Mutating a nanobody against an actinomycete carrier domain

The target was a carrier domain-containing protein from Actinomycetes, possibly just one domain of it.

Target sequence: MTEASWPERFEAVLRSLIPLLPADEPLAPDLKLQQAGLDSLATVNLLIELEDTFDITFPDEMLKASTVSTPAALWATLDGLIALSGDRSGRG

Starting nanobody, numbered sequentially along the chain: EVQLQASGGGLVQAGGSLRLSCAASRSISSMKVMGWYRQAPGKQRELVASIFREVLPLYPDSVKGRFAISRDNAENTVYLQMNSLKPEDTAVYYCNTRRGRDDFFWGQGTQVTVSS

Modelled complex:
């Protein structure tokens, strides 16, 4: 299942940085985040908040404009990182 | 505490270029964000460039394509290359750094004046 396939905590972080999106409007996977109000400062805050919230570090090759363009693009990157982090911590 | 010192400002004609430097008193390699802000008299301070770690520069539309931020962690320095300067770029420019969301450190500013 791919619709609304991200956790509530991901959506909460995103909505906190795009306050122009009404609370009763669904967060569309293809929403252009910059058009929804995600400016340069909000983008920086978003990346910091996601790294803290999910206890991950974005690899350098994934830090590009396309990664933060839509909720789906951002979640796809983050979801992959969470899976890798869990695998590595399990080998400790 | 990290201390930041911005330098490289001055008087320049419209269309000209300047390079600002921001030297840090300790290693910046643990700082997630380095940024440049400016404040003109009677106006609010505004972001003009930000770089997330060493790889993701971010700019507002007003300077996109004209300004470039870079950082040199080995020299504990961040730079702002300003090209195609306009009189509206006249301001005091400040650098800052962030280790996390709440760990902001600001430097002293440097005056940039762009004459027509």
């Amino acid at each position: 299942m791919t619709e609304a396939s991200w956790p509530e905590r991901f959506e909460a972080v995103l909505r906190s940085l795009i306050p122009l999106l009404p609370a009763d409007e669904p967060l569309a996977p293809d929403l252009k985040l910059q058009q929804a109000g995600l400016d340069s400062l909000a983008t920086v805050n978003l990346l910091i908040e996601l790294e803290d919230t999910f206890d991950i570090t974005f690899p350098d090759e994934m830090l590009k404009a396309s990664t933060v363009s839509t909720p789906a693009a951002l979640w796809a990157t983050l979801d992959g990182l969470i899976a890798l982090s869990g695998d590595r911590s399990g080998r400790g | 505490e990290v201390q930041l010192q911005a330098s490289g400002g001055g008087l320049v004609q419209a269309g000209g270029s300047l390079r600002l430097s921001c030297a840090a008193s300790r290693s910046i390699s643990s700082m997630k964000v380095m940024g440049w802000y400016r404040q003109a008299p009677g106006k609010q301070r505004e972001l003009v460039a930000s770089i997330f770690r060493e790889v993701l520069p971010l700019y507002p539309d007003s300077v996109k394509g004209r300004f470039a931020i870079s950082r040199d962690n080995a020299e504990n320095t961040v730079y702002l290359q300003m090209n195609s300067l306009k009189p509206e770029d006249t301001a005091v420019y400040y650098c800052n750094t962030r280790r996390g969301r709440d760990d902001f450190f600001w430097g002293q500013g440097t005056q940039v004046t762009v004459s027509s």

All structures and binding effects described here were inferred by computation rather than observed in experiments.

Step 1. The nanobody received S50M and R98S together, and predicted affinity fell. In CDR2, S50 had only grazed the target's V44, while R98 in CDR3 had hydrogen-bonded to the target's N45. The variant yielded no reliable model of the complex. Serine may have been too short to reach N45, or methionine too bulky beside V44. The starting sequence remained the template, meaning the best design so far.

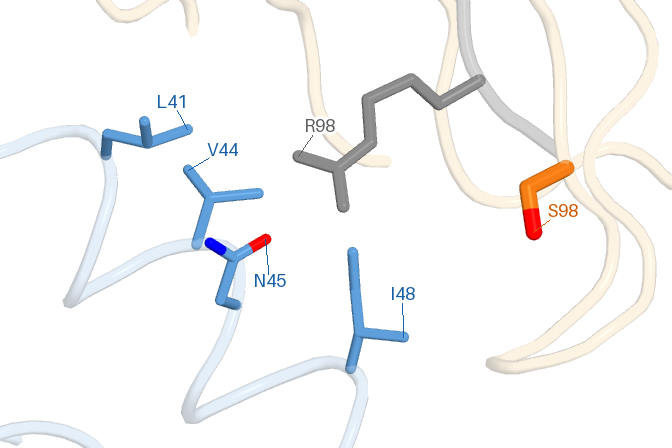
R98S near target L41, V44, N45 and I48, with the old side chain gray, the new one orange and the target's residues blue. Dashes in these pictures mark polar contacts in a single prediction; the text goes by what most predictions agree on, which may be fewer bonds.

Step 2. L58I, in CDR2, left predicted binding essentially unchanged. Leucine had rested against S40 and T43 on a target helix, whereas isoleucine met S40 and V44. The two side chains are equally large and similarly hydrophobic, so this looked like an even exchange of neighbors. The template kept its leucine.

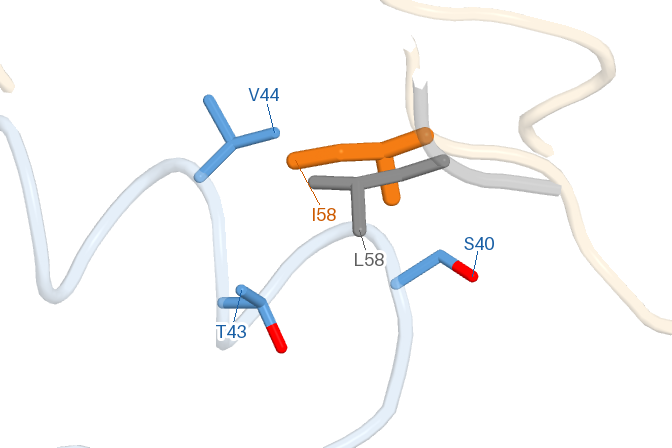
L58I beside target S40, T43 and V44.

Step 3. With G100S in CDR3, the modelled interface deteriorated. The glycine had made only glancing contact with the target's I48, and the serine variant could not be placed with confidence. So faint a contact explained little, although glycine permits backbone shapes that the loop may have needed. The mutation was dropped.

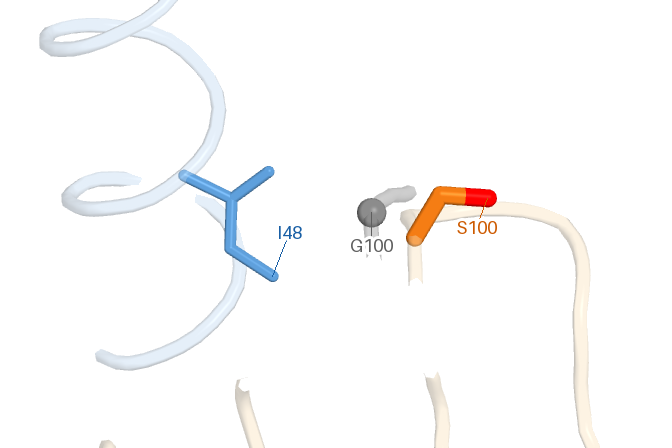
G100S next to target I48.

Step 4. R53K and L56Y, both in CDR2, were together predicted to diminish binding. R53 had formed salt bridges with the target's E51 and D60 and a hydrogen bond to the backbone of its F58. The nanobody's L56 had lain against target L63 and K64. No dependable arrangement emerged for the variant. Lysine offers fewer hydrogen bonds than arginine, and tyrosine brings a hydroxyl that is costly to bury, so either could have been responsible. Neither was kept.

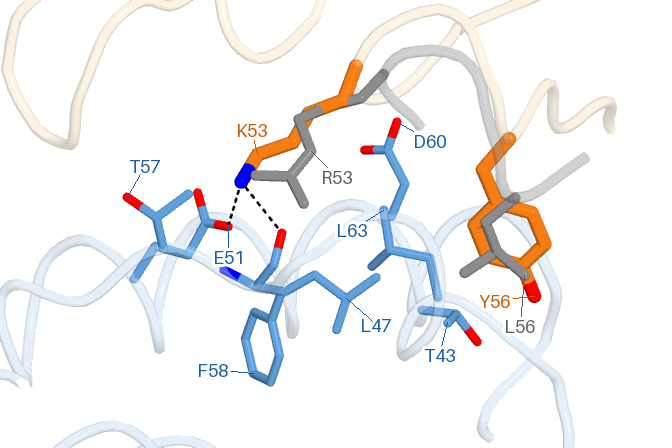
R53K and L56Y among target T43, L47, E51, T57, F58, D60 and L63.

Step 5. Predicted affinity rose with L56F. The phenylalanine preserved leucine's contacts with target L63 and K64 and also reached the target's L47 and A65. Its broad, nonpolar ring probably covered more of this largely hydrophobic patch, where a helix lies next to a loop. This variant became the template.

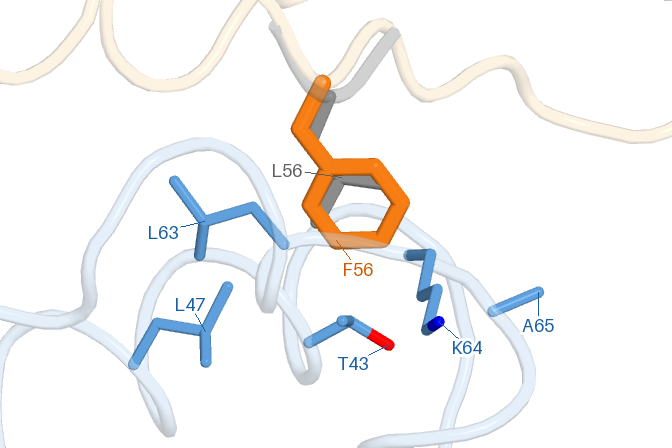
L56F with target T43, L47, L63, K64 and A65.

Step 6. L58I returned alongside R98Q, and the modelled interface improved. Nanobody position 58 shifted from target T43 to S40 and V44, while glutamine preserved the arginine's hydrogen bond to target N45 and its packing against I48. Elsewhere, the nanobody's R101 gave up a salt bridge with target E49, gaining a hydrogen bond to S16 and contacts with L17 and N45. The nanobody's K32 lost its bridge to target D52.

L58I alone had made little difference, which hinted at a role for glutamine, but that was on an earlier template, so the credit stayed with the pair. Both were carried forward.

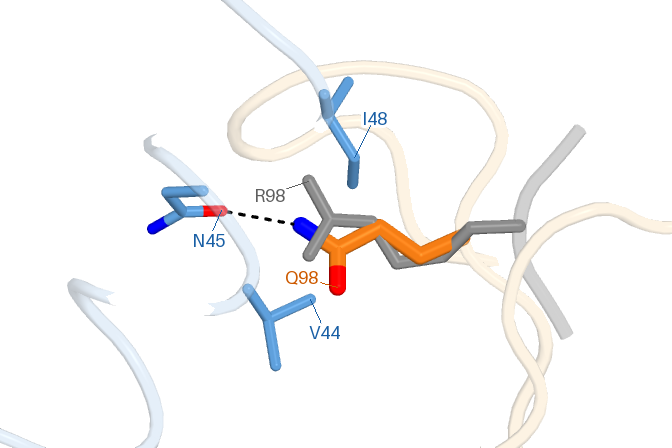
R98Q beside target V44, N45 and I48.

Step 7. When Y59Q in CDR2 was combined with G100S, predicted binding was weaker. Nanobody position 59 still hydrogen-bonded to target S40 through the backbone, and position 100 still just brushed target I48. The nanobody's I58 even added a contact with target T43. These contacts did not explain the decline, though G100S had also fared poorly alone. The template stood.

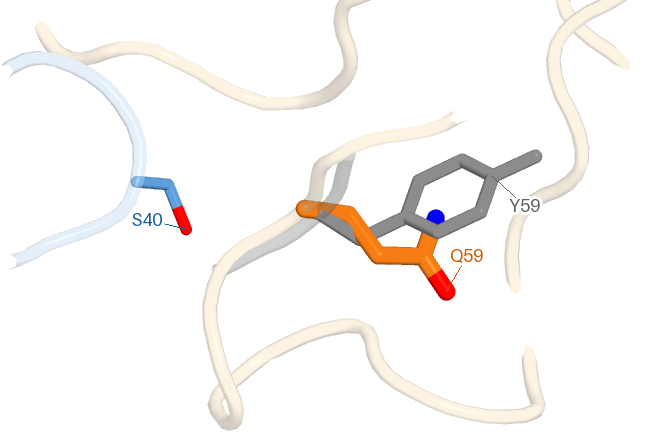
Y59Q next to target S40.

Step 8. S50K with F52H, both in CDR2, made predicted affinity fall sharply. The nanobody's F52 had nestled against target L47, E51 and L63, while S50 sat at the fringe of target V44. The variant had no convincing bound model. A smaller, more polar ring and a new charge both seemed ill suited to this mostly nonpolar surface, but their effects could not be separated. Both were discarded.

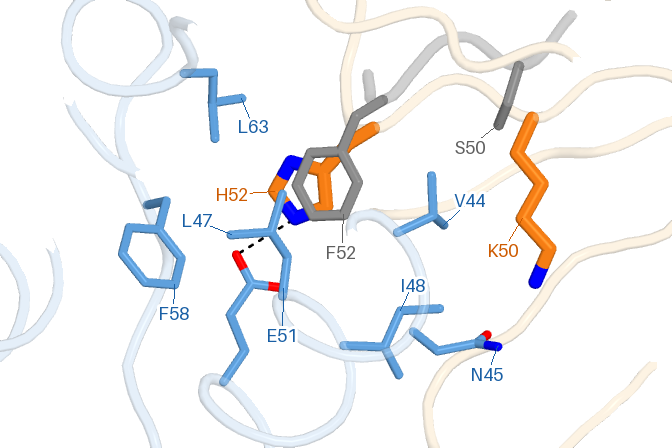
F52H and S50K among target V44, N45, L47, I48, E51, F58 and L63.

Step 9. F52K on its own was predicted to diminish binding greatly. The lysine formed a salt bridge with target E51 and still touched L63, but lost the ring's contact with target L47. Meanwhile, the nanobody's K32 and R53 both lost their bridges to E51, and its F56 slipped off target A65. New contacts from nanobody I58 to target T43 and from R101 to target E49 did not compensate. The lysine apparently displaced existing partners of E51 while sacrificing hydrophobic packing, and the template kept phenylalanine.

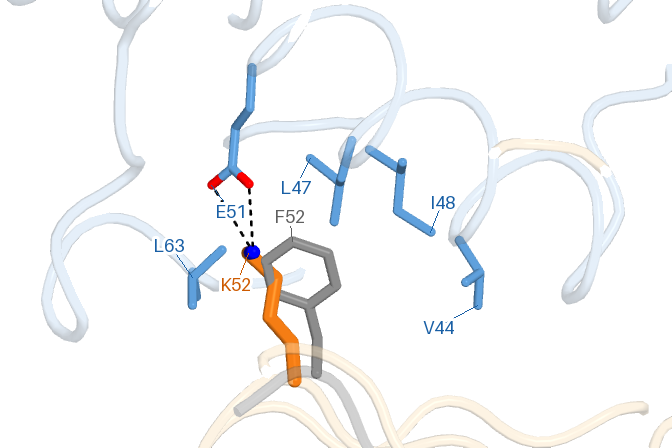
F52K with target V44, L47, I48, E51 and L63.

Step 10. For V55T, in CDR2, predicted binding was stronger. Valine had touched target D60 and L63, whereas threonine touched only D60. The nanobody's R101 regained its salt bridge with target E49, and its R53 lost the one with D60. Threonine has valine's shape with a hydroxyl in place of a methyl, which may have been more comfortable beside an acidic residue, though the contacts gave no clear reason. T55 joined the template.

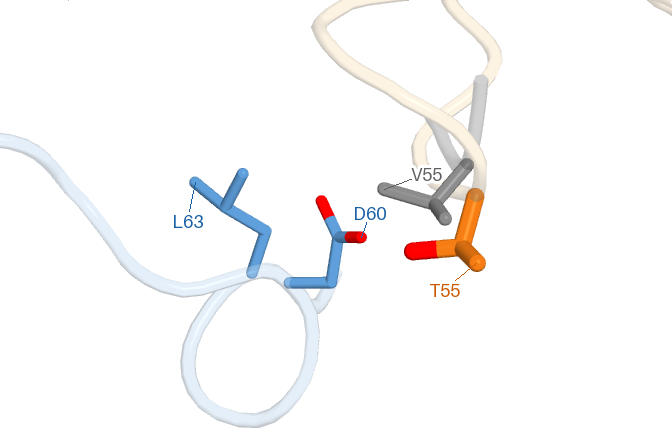
V55T beside target D60 and L63.

Step 11. F56L restored the nanobody's original leucine, and the modelled interface deteriorated. The side chain still met target L63 and K64 but no longer reached the target's L47 or A65. This mirrored step 5 and supported the idea that the ring's extra reach mattered. F56 stayed.

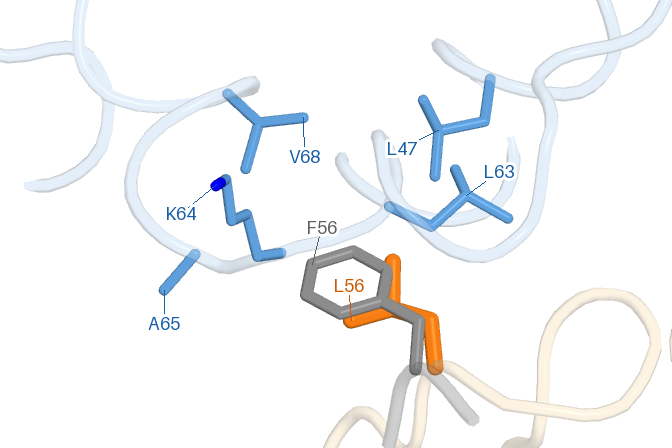
F56L near target L47, L63, K64, A65 and V68.

Step 12. R53Y and G100L together brought a steep fall in predicted affinity. The arginine had bridged to target E51, hydrogen-bonded to the backbone of target F58 and leaned on L63. Tyrosine instead hydrogen-bonded to E51 and lay against it and target T57. The leucine met the target's acidic D52, where glycine had skimmed I48, and the nanobody's F52 traded target E51 for V44. Bulk at either site may have unsettled the fit, and neither mutation was retained.

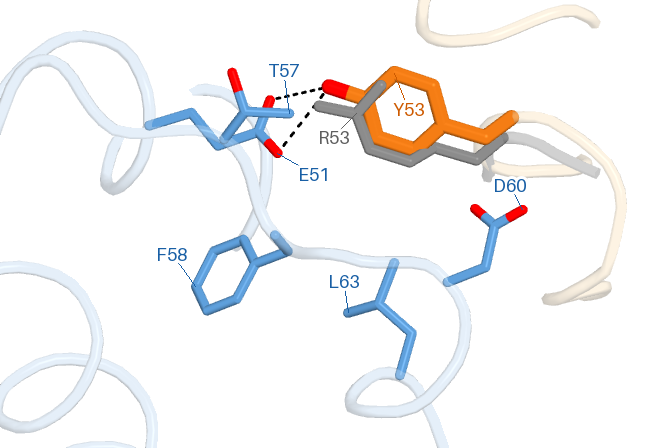
R53Y among target E51, T57, F58, D60 and L63.

Step 13. R53G was predicted to boost binding. Removing the side chain gave up the salt bridge with target E51, the hydrogen bond to target F58 and the packing against L63, leaving only a faint touch on D60. The contacts could not account for the gain. Perhaps glycine let CDR2 settle more easily, which would also fit the poorer results of the pairs containing lysine or tyrosine here. G53 entered the template.

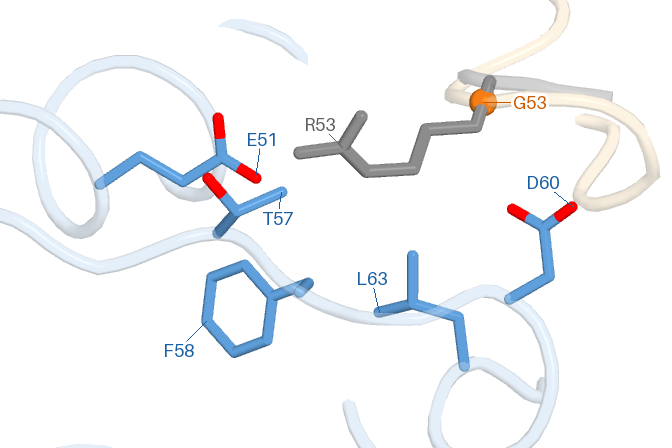
R53G with target E51, T57, F58, D60 and L63.

Step 14. Predicted binding was far weaker with F56K. The nanobody's ring had covered target L47, L63 and K64, and the lysine variant gave no trustworthy complex. A positive charge would probably have been unwelcome both against the leucines and next to the target's own lysine. The template was unchanged.

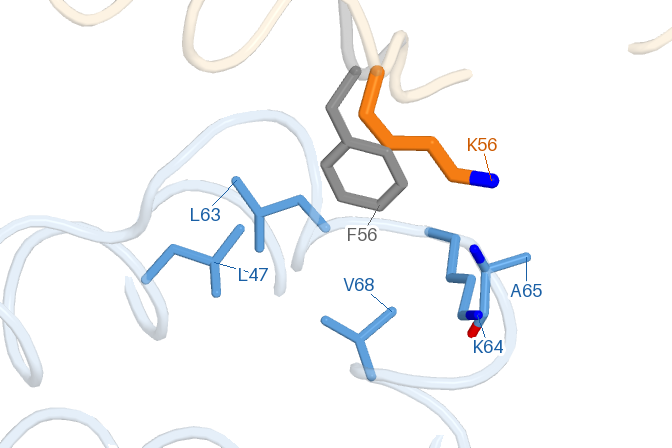
F56K, laid onto the template's pose, near target L47, L63, K64, A65 and V68.

Step 15. F52K was paired with R101L in CDR3, and the modelled interface deteriorated severely. The nanobody's F52 had been pressed against target L47, I48, E51 and L63. Its R101 had lain along target L17, N45 and E49, forming a salt bridge with E49. The variant could not be positioned reliably. Leucine could not have made that bridge, but F52K had already been very damaging alone, so the effect of R101L remained unknown. Both were set aside.

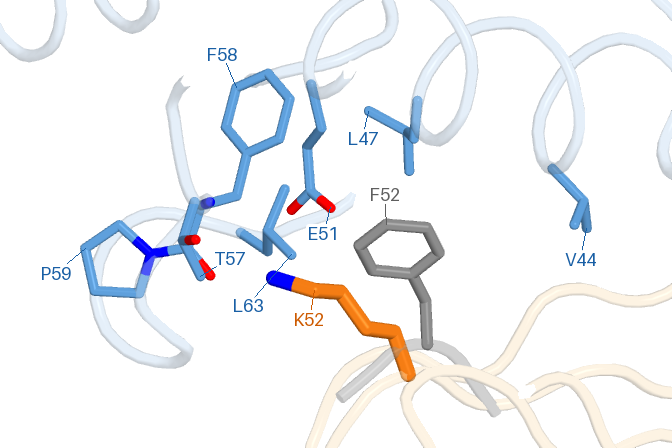
F52K, with the variant laid onto the template's pose, among target V44, L47, E51, T57, F58, P59 and L63.

Step 16. I58D sent predicted affinity down sharply. The nanobody's isoleucine had fitted against S40, T43 and V44 on the target helix, and with aspartate no credible bound structure was found. Leucine and isoleucine had both been tolerated here, so the likely problem was a short, charged group on a surface suited to hydrocarbon. I58 remained in the template.

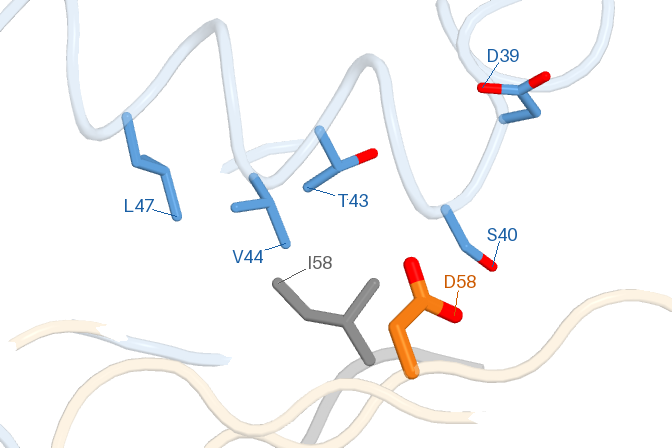
I58D near target D39, S40, T43, V44 and L47.

Step 17. With T55N and F56I in CDR2, predicted binding was much weaker. By now the nanobody's T55 only grazed target D60, while its F56 lay across target L47, L63 and K64. The variant's placement was too uncertain to interpret. Isoleucine may have lacked the ring's reach, as leucine had, but asparagine could also have contributed. Neither was adopted.

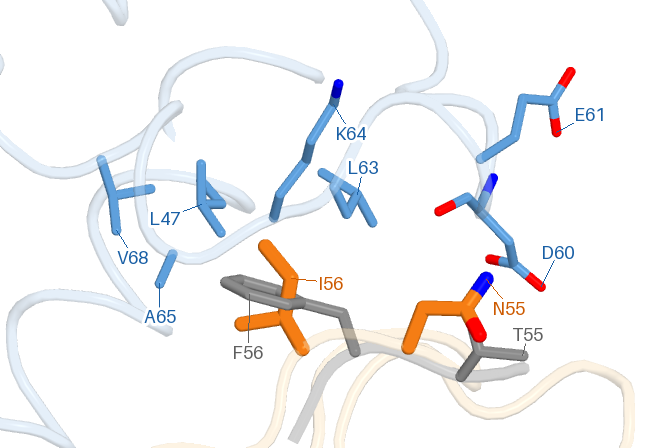
F56I and T55N among target L47, D60, E61, L63, K64, A65 and V68.

The best design overall came from step 13 and carried R53G, V55T, L56F, L58I and R98Q. Its predicted binding was far stronger than that of the starting nanobody, and its interface was modelled with moderate confidence.

Final sequence: EVQLQASGGGLVQAGGSLRLSCAASRSISSMKVMGWYRQAPGKQRELVASIFGETFPIYPDSVKGRFAISRDNAENTVYLQMNSLKPEDTAVYYCNTQRGRDDFFWGQGTQVTVSS

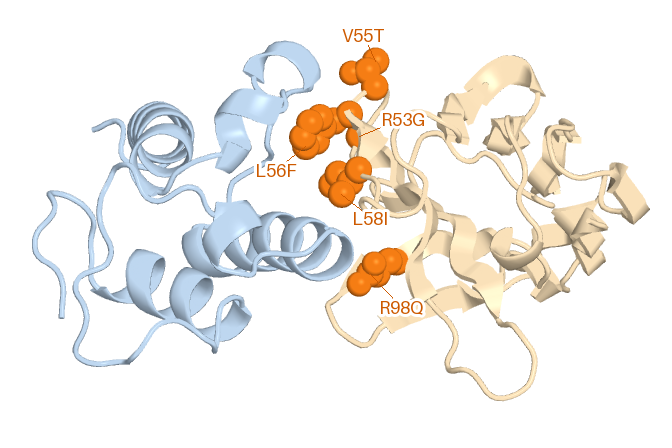
The whole final complex, with the target pale blue, the nanobody pale orange and the side chains that differ from the start as orange spheres.

For this target, the predictions favored a hydrophobic center supplied by CDR2. Phenylalanine at nanobody position 52 covered target L47, I48, E51 and L63, and another at 56 covered target L47, L63 and K64. Isoleucine or leucine at 58 suited the helix around target S40. In support, the nanobody's V33 met target I48, its framework L47 met S40 and L41, and its P60 met S40.

Around that center, the favored design had polar partners: nanobody K32 for target E51, Q98 for target N45, R101 for target E49, and E54 for a backbone hydrogen bond with target D60. None of these was tested by a lone mutation. The predictions also preferred glycine to arginine at nanobody position 53, threonine to valine at 55, and glycine to serine at 100.

Above all, they argued against lysine at nanobody position 52 or 56, aspartate at 58, and shrinking the ring at 56 to leucine. They favored keeping the target's hydrophobic surface covered, even when giving it up offered a new salt bridge.